# Fitting a nanobody to a strand and helix of 7,8-dihydroneopterin aldolase

A site that places a β-strand beside an α-helix poses two chemical problems at once. The strand offers backbone amides and carbonyls, which accept a partner only at particular distances and angles, while the nonpolar side chains around it call for a complementary shape that excludes water. A binding loop has to reconcile these demands without burying nearby polar groups unpaired. Here the site belongs to 7,8-dihydroneopterin aldolase from Bacteroidota, an enzyme of folate biosynthesis, and the binder is a nanobody. Every structure and binding effect described below is predicted by computation rather than measured.

Target sequence: MITIELQQMVFYEHHGIYEEERRVMNSFEVNLSVSYMENNPVFERIADTISYVNLFKIVQEKMKEPVYLLEKICQGIILNIKHQYPTVSEIRISIYKLQAPIEHFVGKVGVTMHRSF

Starting nanobody: EVQLLESGGGLVQAGDSLRLSCAASGRSISNYAMGWFRQAPGKEREFVAAISSSGRSTYYADSVKGRFTISRDNAKNTVYLQMNSLKPEDTAIYYCAALGVRYPALYGIAEVYDYWGQGTQVTVSS

Predicted starting complex, target first:
């Protein structure tokens, strides 16, 4: 099993449940892992591999969509990756707000979505 | 929604220096990584330099290391490329680009940049 990882991508976007969050740009950390079974033992061409540049662009485009639920962004990313790369066996994505509006919390708040196929 | 305008290009002799400027408008670039790319006639666009949104980290193509310096002034919404010891092979159209994601592993990849300037010509004669 091969896993491609894009970790610690930081986006500045307008997402959140609260109207104030959608008016102000917030920073979000995205972590993506995409796994597939290796079928070619020795030499295989670009057509047999998953491009991390293409994975990044899928994330980049979905992060531009203004939504109030981070879960919808995660679901959209997973669906688009699986559609473009049908041989993928696992996808894990997390999206964290890095600037929580409530100072009572320590660290970051976000969602993680995991799908097996 | 970020507009980029390069300036400072021109015709110079080998060994000369030039300073390119990239003025941004429409939005502050303080959250953007900024890059310079160049394209010579008949060649593919190539990476020259990039600078993190904070200005603390800089990245250079091997062909320009030690000769070019990228910098930024977020208060002026401007990015600079100081080009010293210019060579004829530096002749190209130079493009400024902005990326709204902090992910240095991809700063050298033109396809991920969100916004592009129109370019400024730099011609270095021998």
């Amino acid at each position: 099993m091969i896993t491609i990882e894009l970790q610690q991508m930081v986006f500045y976007e307008h997402h959140g449940i609260y109207e104030e969050e959608r008016r102000v740009m917030n920073s979000f950390e995205v972590n993506l892992s995409v796994s597939y079974m290796e079928n070619n033992p020795v030499f295989e061409r670009i057509a047999d591999t998953i491009s991390y540049v293409n994975l990044f662009k899928i994330v980049q485009e979905k992060m531009k969509e203004p939504v109030y639920l981070l879960e919808k962004i995660c679901q959209g990313i997973i669906l688009n990756i699986k559609h473009q790369y049908p041989t993928v066996s696992e996808i894990r994505i997390s999206i964290y707000k890095l600037q929580a509006p409530i100072e009572h919390f320590v660290g970051k708040v976000g969602v993680t979505m995991h799908r097996s196929f | 929604e970020v507009q980029l305008l390069e300036s400072g290009g021109g015709l110079v002799q080998a060994g000369d220096s030039l300073r390119l400027s990239c003025a941004a408008s429409g939005r502050s670039i303080s959250n953007y990584a900024m890059g310079w790319f160049r394209q010579a006639p008949g060649k593919e666009r190539e990476f020259v330099a990039a600078i993190s949104s904070s200005g603390r980290s800089t990245y250079y193509a091997d062909s320009v290391k030690g000769r070019f310096t990228i910098s930024r002034d977020n208060a002026k919404n401007t990015v600079y490329l100081q080009m010293n010891s210019l060579k004829p092979e530096d002749t190209a159209i130079y493009y400024c680009a902005a990326l709204g994601v902090r992910y240095p592993a991809l700063y050298g990849i033109a396809e991920v940049y969100d916004y592009w300037g129109q370019g400024t010509q730099v011609t270095v004669s021998s």

Residues are numbered sequentially along each chain, not by an antibody scheme. The target's strand contributes Leu6 to Tyr12, its helix contributes Tyr52, Val53, Phe56, Lys57, Gln60 and Lys64, and its loops add His14 and Met25.

The starting nanobody meets this surface mostly through its third complementarity-determining region, CDR3, where Val101, Tyr103, Leu106 and Val112 gather around the target's Phe56. Each trial applies one or more mutations to the current lead, the best design up to that point, and is judged against it.

## Trial 1: V101M and Y103H

Introducing V101M and Y103H together into CDR3 decreases predicted affinity sharply. In the current lead, Val101 rests against the target's Phe11 and Phe56, and Tyr103 against its Met9 and Phe56. The variant cannot be placed reliably on the target, so its contacts are unknown. Methionine is longer and more flexible than valine, and histidine is smaller and more polar than tyrosine. Either could disturb this nonpolar patch, but the trial does not separate them, and neither is kept.

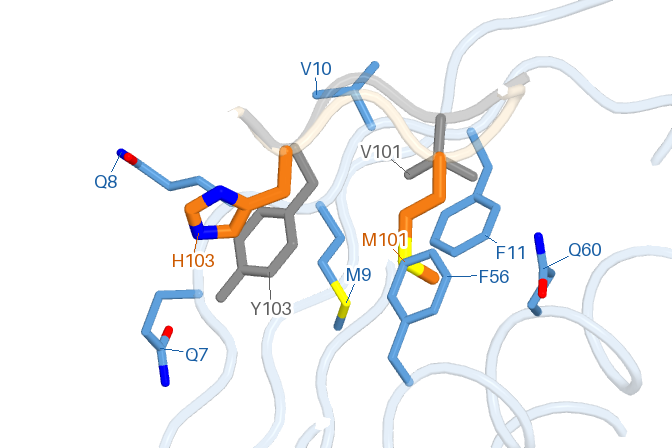
V101M and Y103H, laid onto the current lead's pose near target Met9, Phe11 and Phe56, with old side chains in gray, new ones in orange and target residues in blue. The close-ups each come from a single predicted structure, whose polar contacts are dashed; a bond that most other predictions lack is treated as absent in the text.

## Trial 2: L106F

With L106F in CDR3, predicted affinity decreases by a large margin. The binder's Leu106 lies against Tyr52 and Phe56 of the target helix, whereas the phenylalanine variant has no dependable bound structure. An aromatic ring might seem a natural companion for aromatic neighbours, but it is larger and flatter than leucine's branched tip and probably does not fit the same space. Leucine stays.

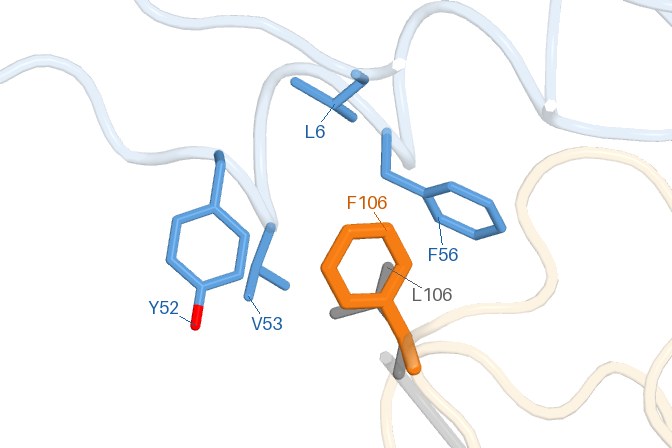
L106F, superimposed on the current lead's pose, with target Leu6, Tyr52, Val53 and Phe56.

## Trial 3: N31Y

The CDR1 mutation N31Y leaves predicted affinity essentially unchanged. The binder's Asn31 touches the target's Tyr12, and tyrosine preserves that contact while also reaching the target's Met25. The wider footprint brings no clear benefit, perhaps because packing at this part of the site shields little surface from water. The starting design remains the current lead.

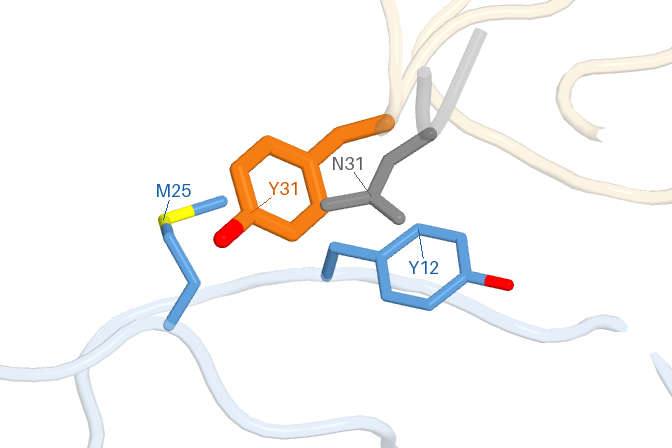
N31Y beside target Tyr12 and Met25.

## Trial 4: R102T

R102T, in CDR3, produces a large decrease in predicted affinity. The binder's Arg102 leans on the target's Val10 and hydrogen-bonds to it backbone to backbone, as neighbouring β-strands do. With threonine, the binding geometry becomes uncertain. Threonine has the same backbone groups, so the loss presumably begins in the side chain: arginine's long aliphatic stem may supply packing, or support a loop shape, that a short branched residue cannot. The mutation is discarded.

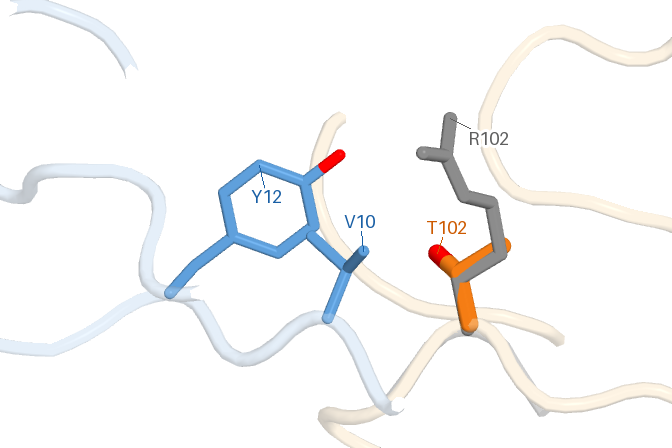
R102T with target Val10 and Tyr12.

## Trial 5: G100A and Y103F

When CDR3 receives G100A and Y103F, predicted affinity increases. The binder's Gly100 only grazes target residues Val10, Phe11 and Tyr12, but Ala100 forms a backbone-to-backbone hydrogen bond with Tyr12, extending the pairing along the strand. Alanine allows fewer backbone conformations than glycine and may hold the loop in a suitable geometry.

The binder's Phe103 retains tyrosine's contacts with the target's Met9 and Phe56 and adds Leu6. Removing the hydroxyl plausibly lets the ring settle among these nonpolar residues without the cost of stripping water from a polar group. The gain cannot be assigned to either mutation alone, and both are carried forward in the new current lead.

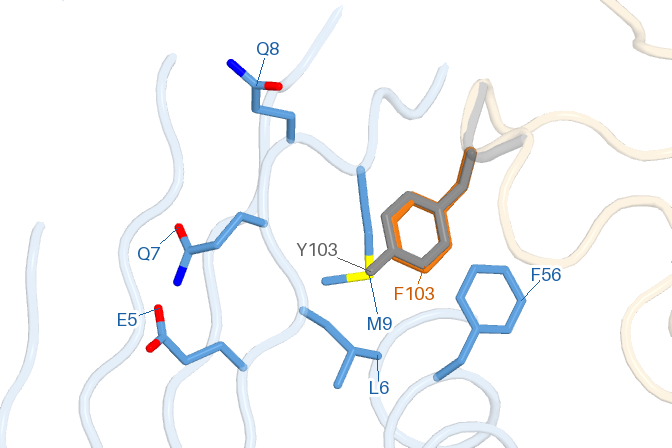
Y103F among target Leu6, Gln7, Gln8, Met9 and Phe56.

## Trial 6: D114Y

The CDR3 mutation D114Y decreases predicted affinity steeply. The binder's Asp114 hydrogen-bonds to the target's Gln60 and forms a salt bridge with its Lys64, and no trustworthy complex emerges once tyrosine takes its place. Tyrosine can form hydrogen bonds, but it is neutral and holds its hydroxyl much farther from the backbone. This polar stretch of the helix appears to suit a compact, negatively charged partner, and aspartate is retained.

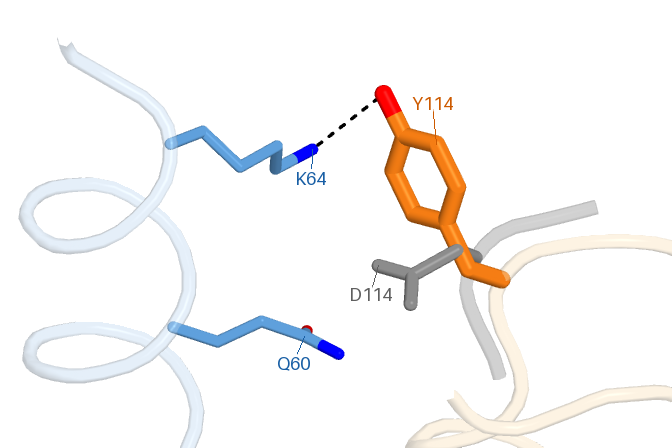
D114Y next to target Gln60 and Lys64.

## Trial 7: N31M

After N31M in CDR1, predicted affinity is about the same as before. Methionine lies against the target's Tyr12, just as asparagine does. Together with the tyrosine result, this suggests that the contact is undemanding, since a small amide, an aromatic ring and a flexible thioether all serve comparably. The current lead keeps Asn31.

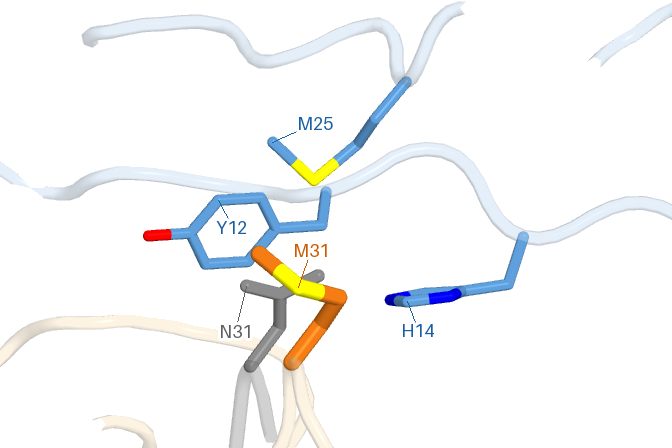
N31M with target Tyr12, His14 and Met25.

## Trial 8: F103N

F103N in CDR3 brings a large decrease in predicted affinity. The ring of the binder's Phe103 spans the target's Leu6, Met9 and Phe56, touching both strand and helix, while the asparagine variant finds no well-defined position. A short, polar amide would cover less of this surface and would gain little in return for shedding its water. Because the mutation is made alone, it is good evidence that position 103 favors a substantial hydrophobic group. Phenylalanine remains.

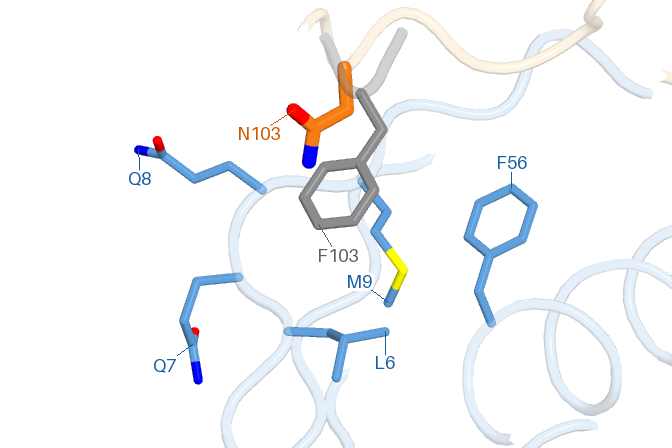
F103N, laid onto the current lead's pose near target Leu6, Met9 and Phe56.

## Trial 9: A100L and F103Y

Combining A100L and F103Y in CDR3 greatly decreases predicted affinity. In the current lead, Ala100 pairs with the backbone of the target's Tyr12, and Phe103 covers the target's Leu6, Met9 and Phe56. The variant's placement is too uncertain to show what survives. Tyrosine at position 103 is compatible with a defined complex in the starting design, so suspicion falls on leucine, whose bulk might hold the backbones apart. The restored hydroxyl may also contribute, however, and both mutations are dropped.

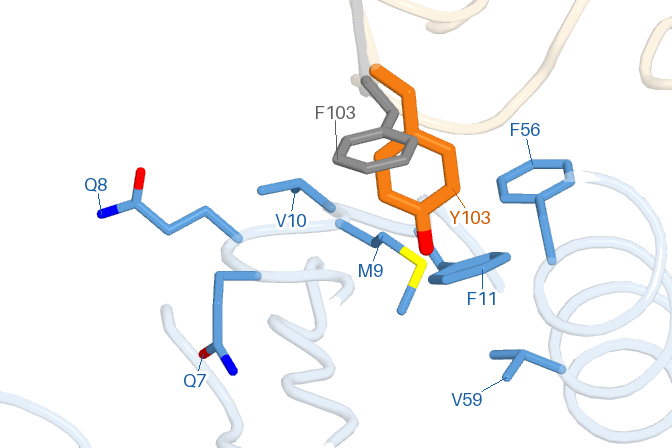
F103Y, overlaid on the current lead's pose, with target Met9, Phe11, Phe56 and Val59.

## Trial 10: V101P

With V101P in CDR3, predicted affinity decreases drastically. The binder's Val101 sits against the target's Phe11 and Phe56, and its neighbours on either side hydrogen-bond to the target strand. The proline variant yields no convincing bound arrangement. Although similar to valine in size, proline lacks an amide hydrogen and restricts backbone rotation, so it could distort the paired segment as well as alter the packing. Valine is kept.

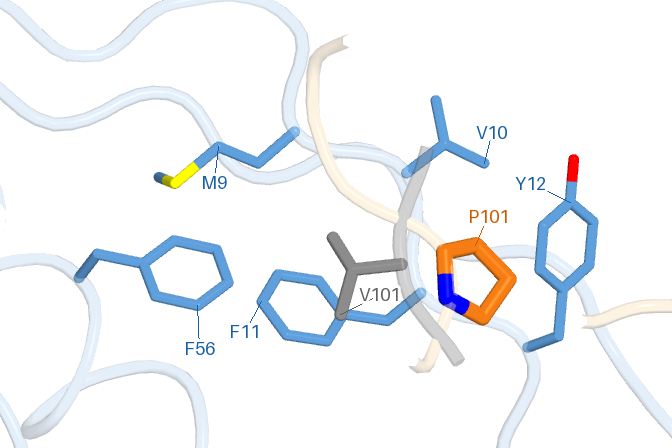
V101P, placed on the current lead's pose beside target Val10, Phe11, Tyr12 and Phe56.

## Trial 11: R102L and E111N

The CDR3 pair R102L and E111N causes a steep decrease in predicted affinity. Beforehand, Arg102 pairs with and rests on the target's Val10, and Glu111 has a backbone-mediated hydrogen bond with the target's Lys57. Afterwards, no contacts can be assigned with confidence. Each mutation removes a charge, which could affect the loop's shape or its attraction to the target. The result agrees with a preference for arginine at position 102, but does not establish a separate role for Glu111. The current lead is unchanged.

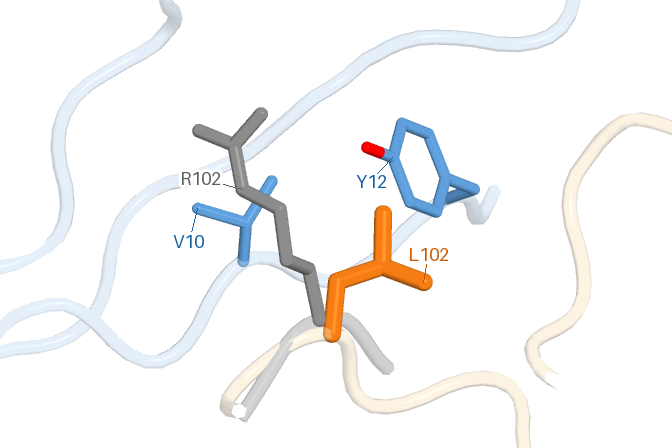
R102L, superimposed on the current lead's pose near target Val10 and Tyr12.

## Trial 12: I109F and D114Q

I109F and D114Q, both in CDR3, together decrease predicted affinity by a wide margin. The original residues face the target helix, Ile109 at Val53 and Asp114 at Gln60 and Lys64, and the variant has no reliable docking geometry. Glutamine is polar but cannot form a salt bridge, so the loss may share a cause with that of D114Y. Phenylalanine could also crowd the target's Val53, although its own effect is unresolved. Neither mutation is adopted.

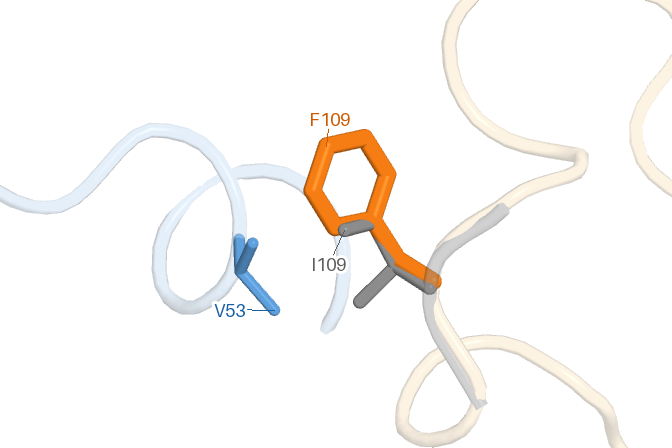
I109F, laid onto the current lead's pose beside target Val53.

## Trial 13: N31V and V101I

When N31V in CDR1 accompanies V101I in CDR3, predicted affinity decreases sharply. The current lead sets Asn31 against the target's Tyr12 and Val101 against its Phe11 and Phe56, but the variant's interface is undetermined. Position 31 has tolerated other side chains, which makes the added bulk at position 101 the likelier cause, though this pair alone cannot show it. Both mutations are set aside.

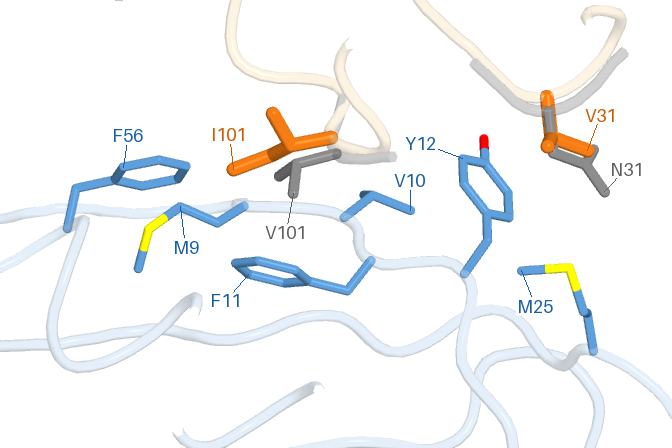
N31V and V101I with target Phe11, Tyr12, Met25 and Phe56.

## Trial 14: V101I

Made alone, V101I also gives a large decrease in predicted affinity, so it is sufficient to account for the preceding result. Valine's fit against the target's Phe11 and Phe56 gives way to an ill-defined complex. Isoleucine is likewise hydrophobic and β-branched, and is larger by just one methylene group. The likely inference is that the space beside these rings is closely fitted, perhaps because backbone pairing on both sides leaves the loop little freedom to retreat. The binder keeps Val101.

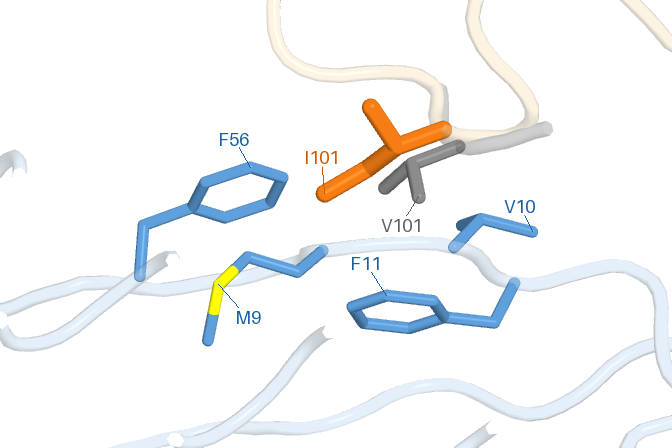
V101I near target Met9, Val10, Phe11 and Phe56.

## Trial 15: N31T and V101I

Pairing N31T in CDR1 with V101I in CDR3 again decreases predicted affinity greatly. The original contacts with the target's Tyr12, Phe11 and Phe56 cannot be followed into the variant, which lacks a credible bound position. Threonine is more polar than the valine tried at position 31, but it evidently does not offset the isoleucine at position 101. The current lead stands.

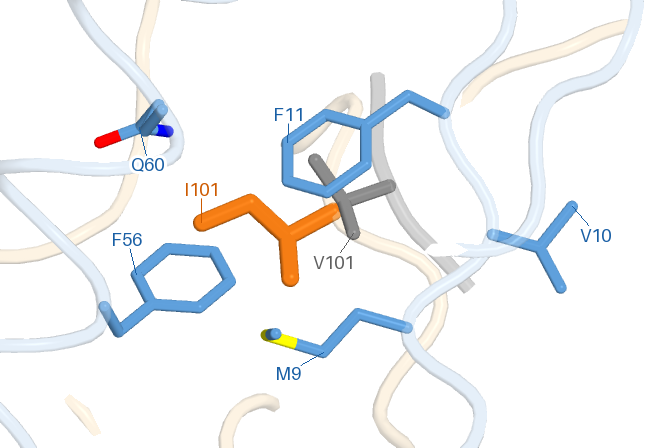
V101I, overlaid on the current lead's pose, with target Phe11, Phe56 and Gln60.

## Trial 16: S53G

S53G, in the binder's CDR2, increases predicted affinity. Neither the serine nor the glycine makes a persistent contact with the target, so the contacts do not explain the gain. Removing the side chain might relieve local strain or let the neighbouring loops settle differently, but this is conjecture. The mutation is accepted into the current lead.

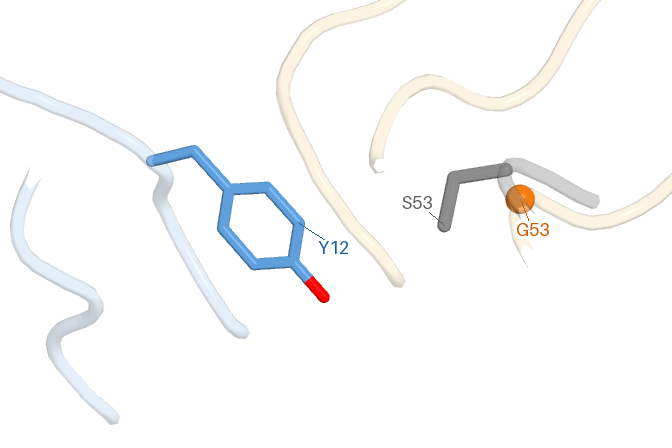
S53G, shown with target Tyr12.

## The design with S53G, G100A and Y103F

The best design overall carries S53G, G100A and Y103F. Its predicted affinity is much higher than that of the starting nanobody, and its interface is modelled with moderate confidence.

Final sequence: EVQLLESGGGLVQAGDSLRLSCAASGRSISNYAMGWFRQAPGKEREFVAAISGSGRSTYYADSVKGRFTISRDNAKNTVYLQMNSLKPEDTAIYYCAALAVRFPALYGIAEVYDYWGQGTQVTVSS

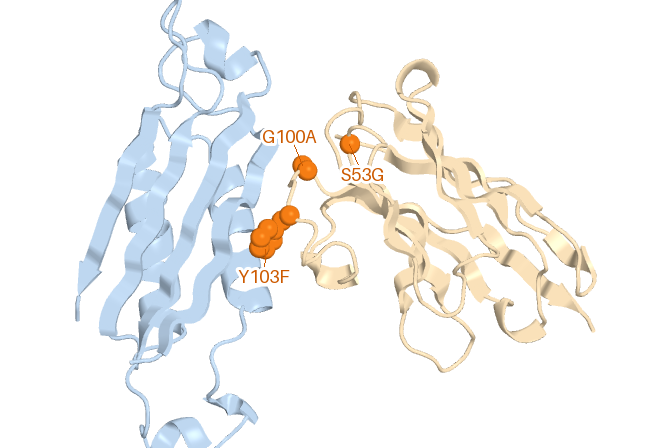
The whole final complex, with the target in pale blue, the binder in pale orange and the side chains that differ from the start as orange spheres.

## What this target asks of a binder

The predictions favor a CDR3 that pairs with the target strand while fitting closely around the target's Phe56. Binder positions 100 and 102 make the backbone hydrogen bonds, to Tyr12 and Val10 respectively, and do best with a small alanine and a long arginine. The nonpolar centre favors valine at 101, a phenylalanine ring at 103 and leucine at 106, although the benefits of Ala100 and Phe103 over the starting residues are seen only together.

Along the target helix, the binder's Ile109 covers Val53 and its Val112 meets Phe56 and Gln60, but neither is tested alone. Binder position 114 favors a short acidic side chain facing the target's Gln60 and Lys64. In CDR1, Arg27, Asn31 and Tyr32 touch the target's His14, Tyr12 and Met25 respectively, and position 31 accepts tyrosine or methionine with little effect. Glycine is favored at binder position 53, apparently indirectly.

The predictions argue against enlarging the binder's Val101 or Leu106, placing proline at 101, shortening Arg102 to threonine, putting a small polar residue at 103 or removing the charge at 114. At the centre of this site, even a chemically conservative mutation can greatly decrease predicted affinity, so side-chain shape deserves as much care as hydrophobicity.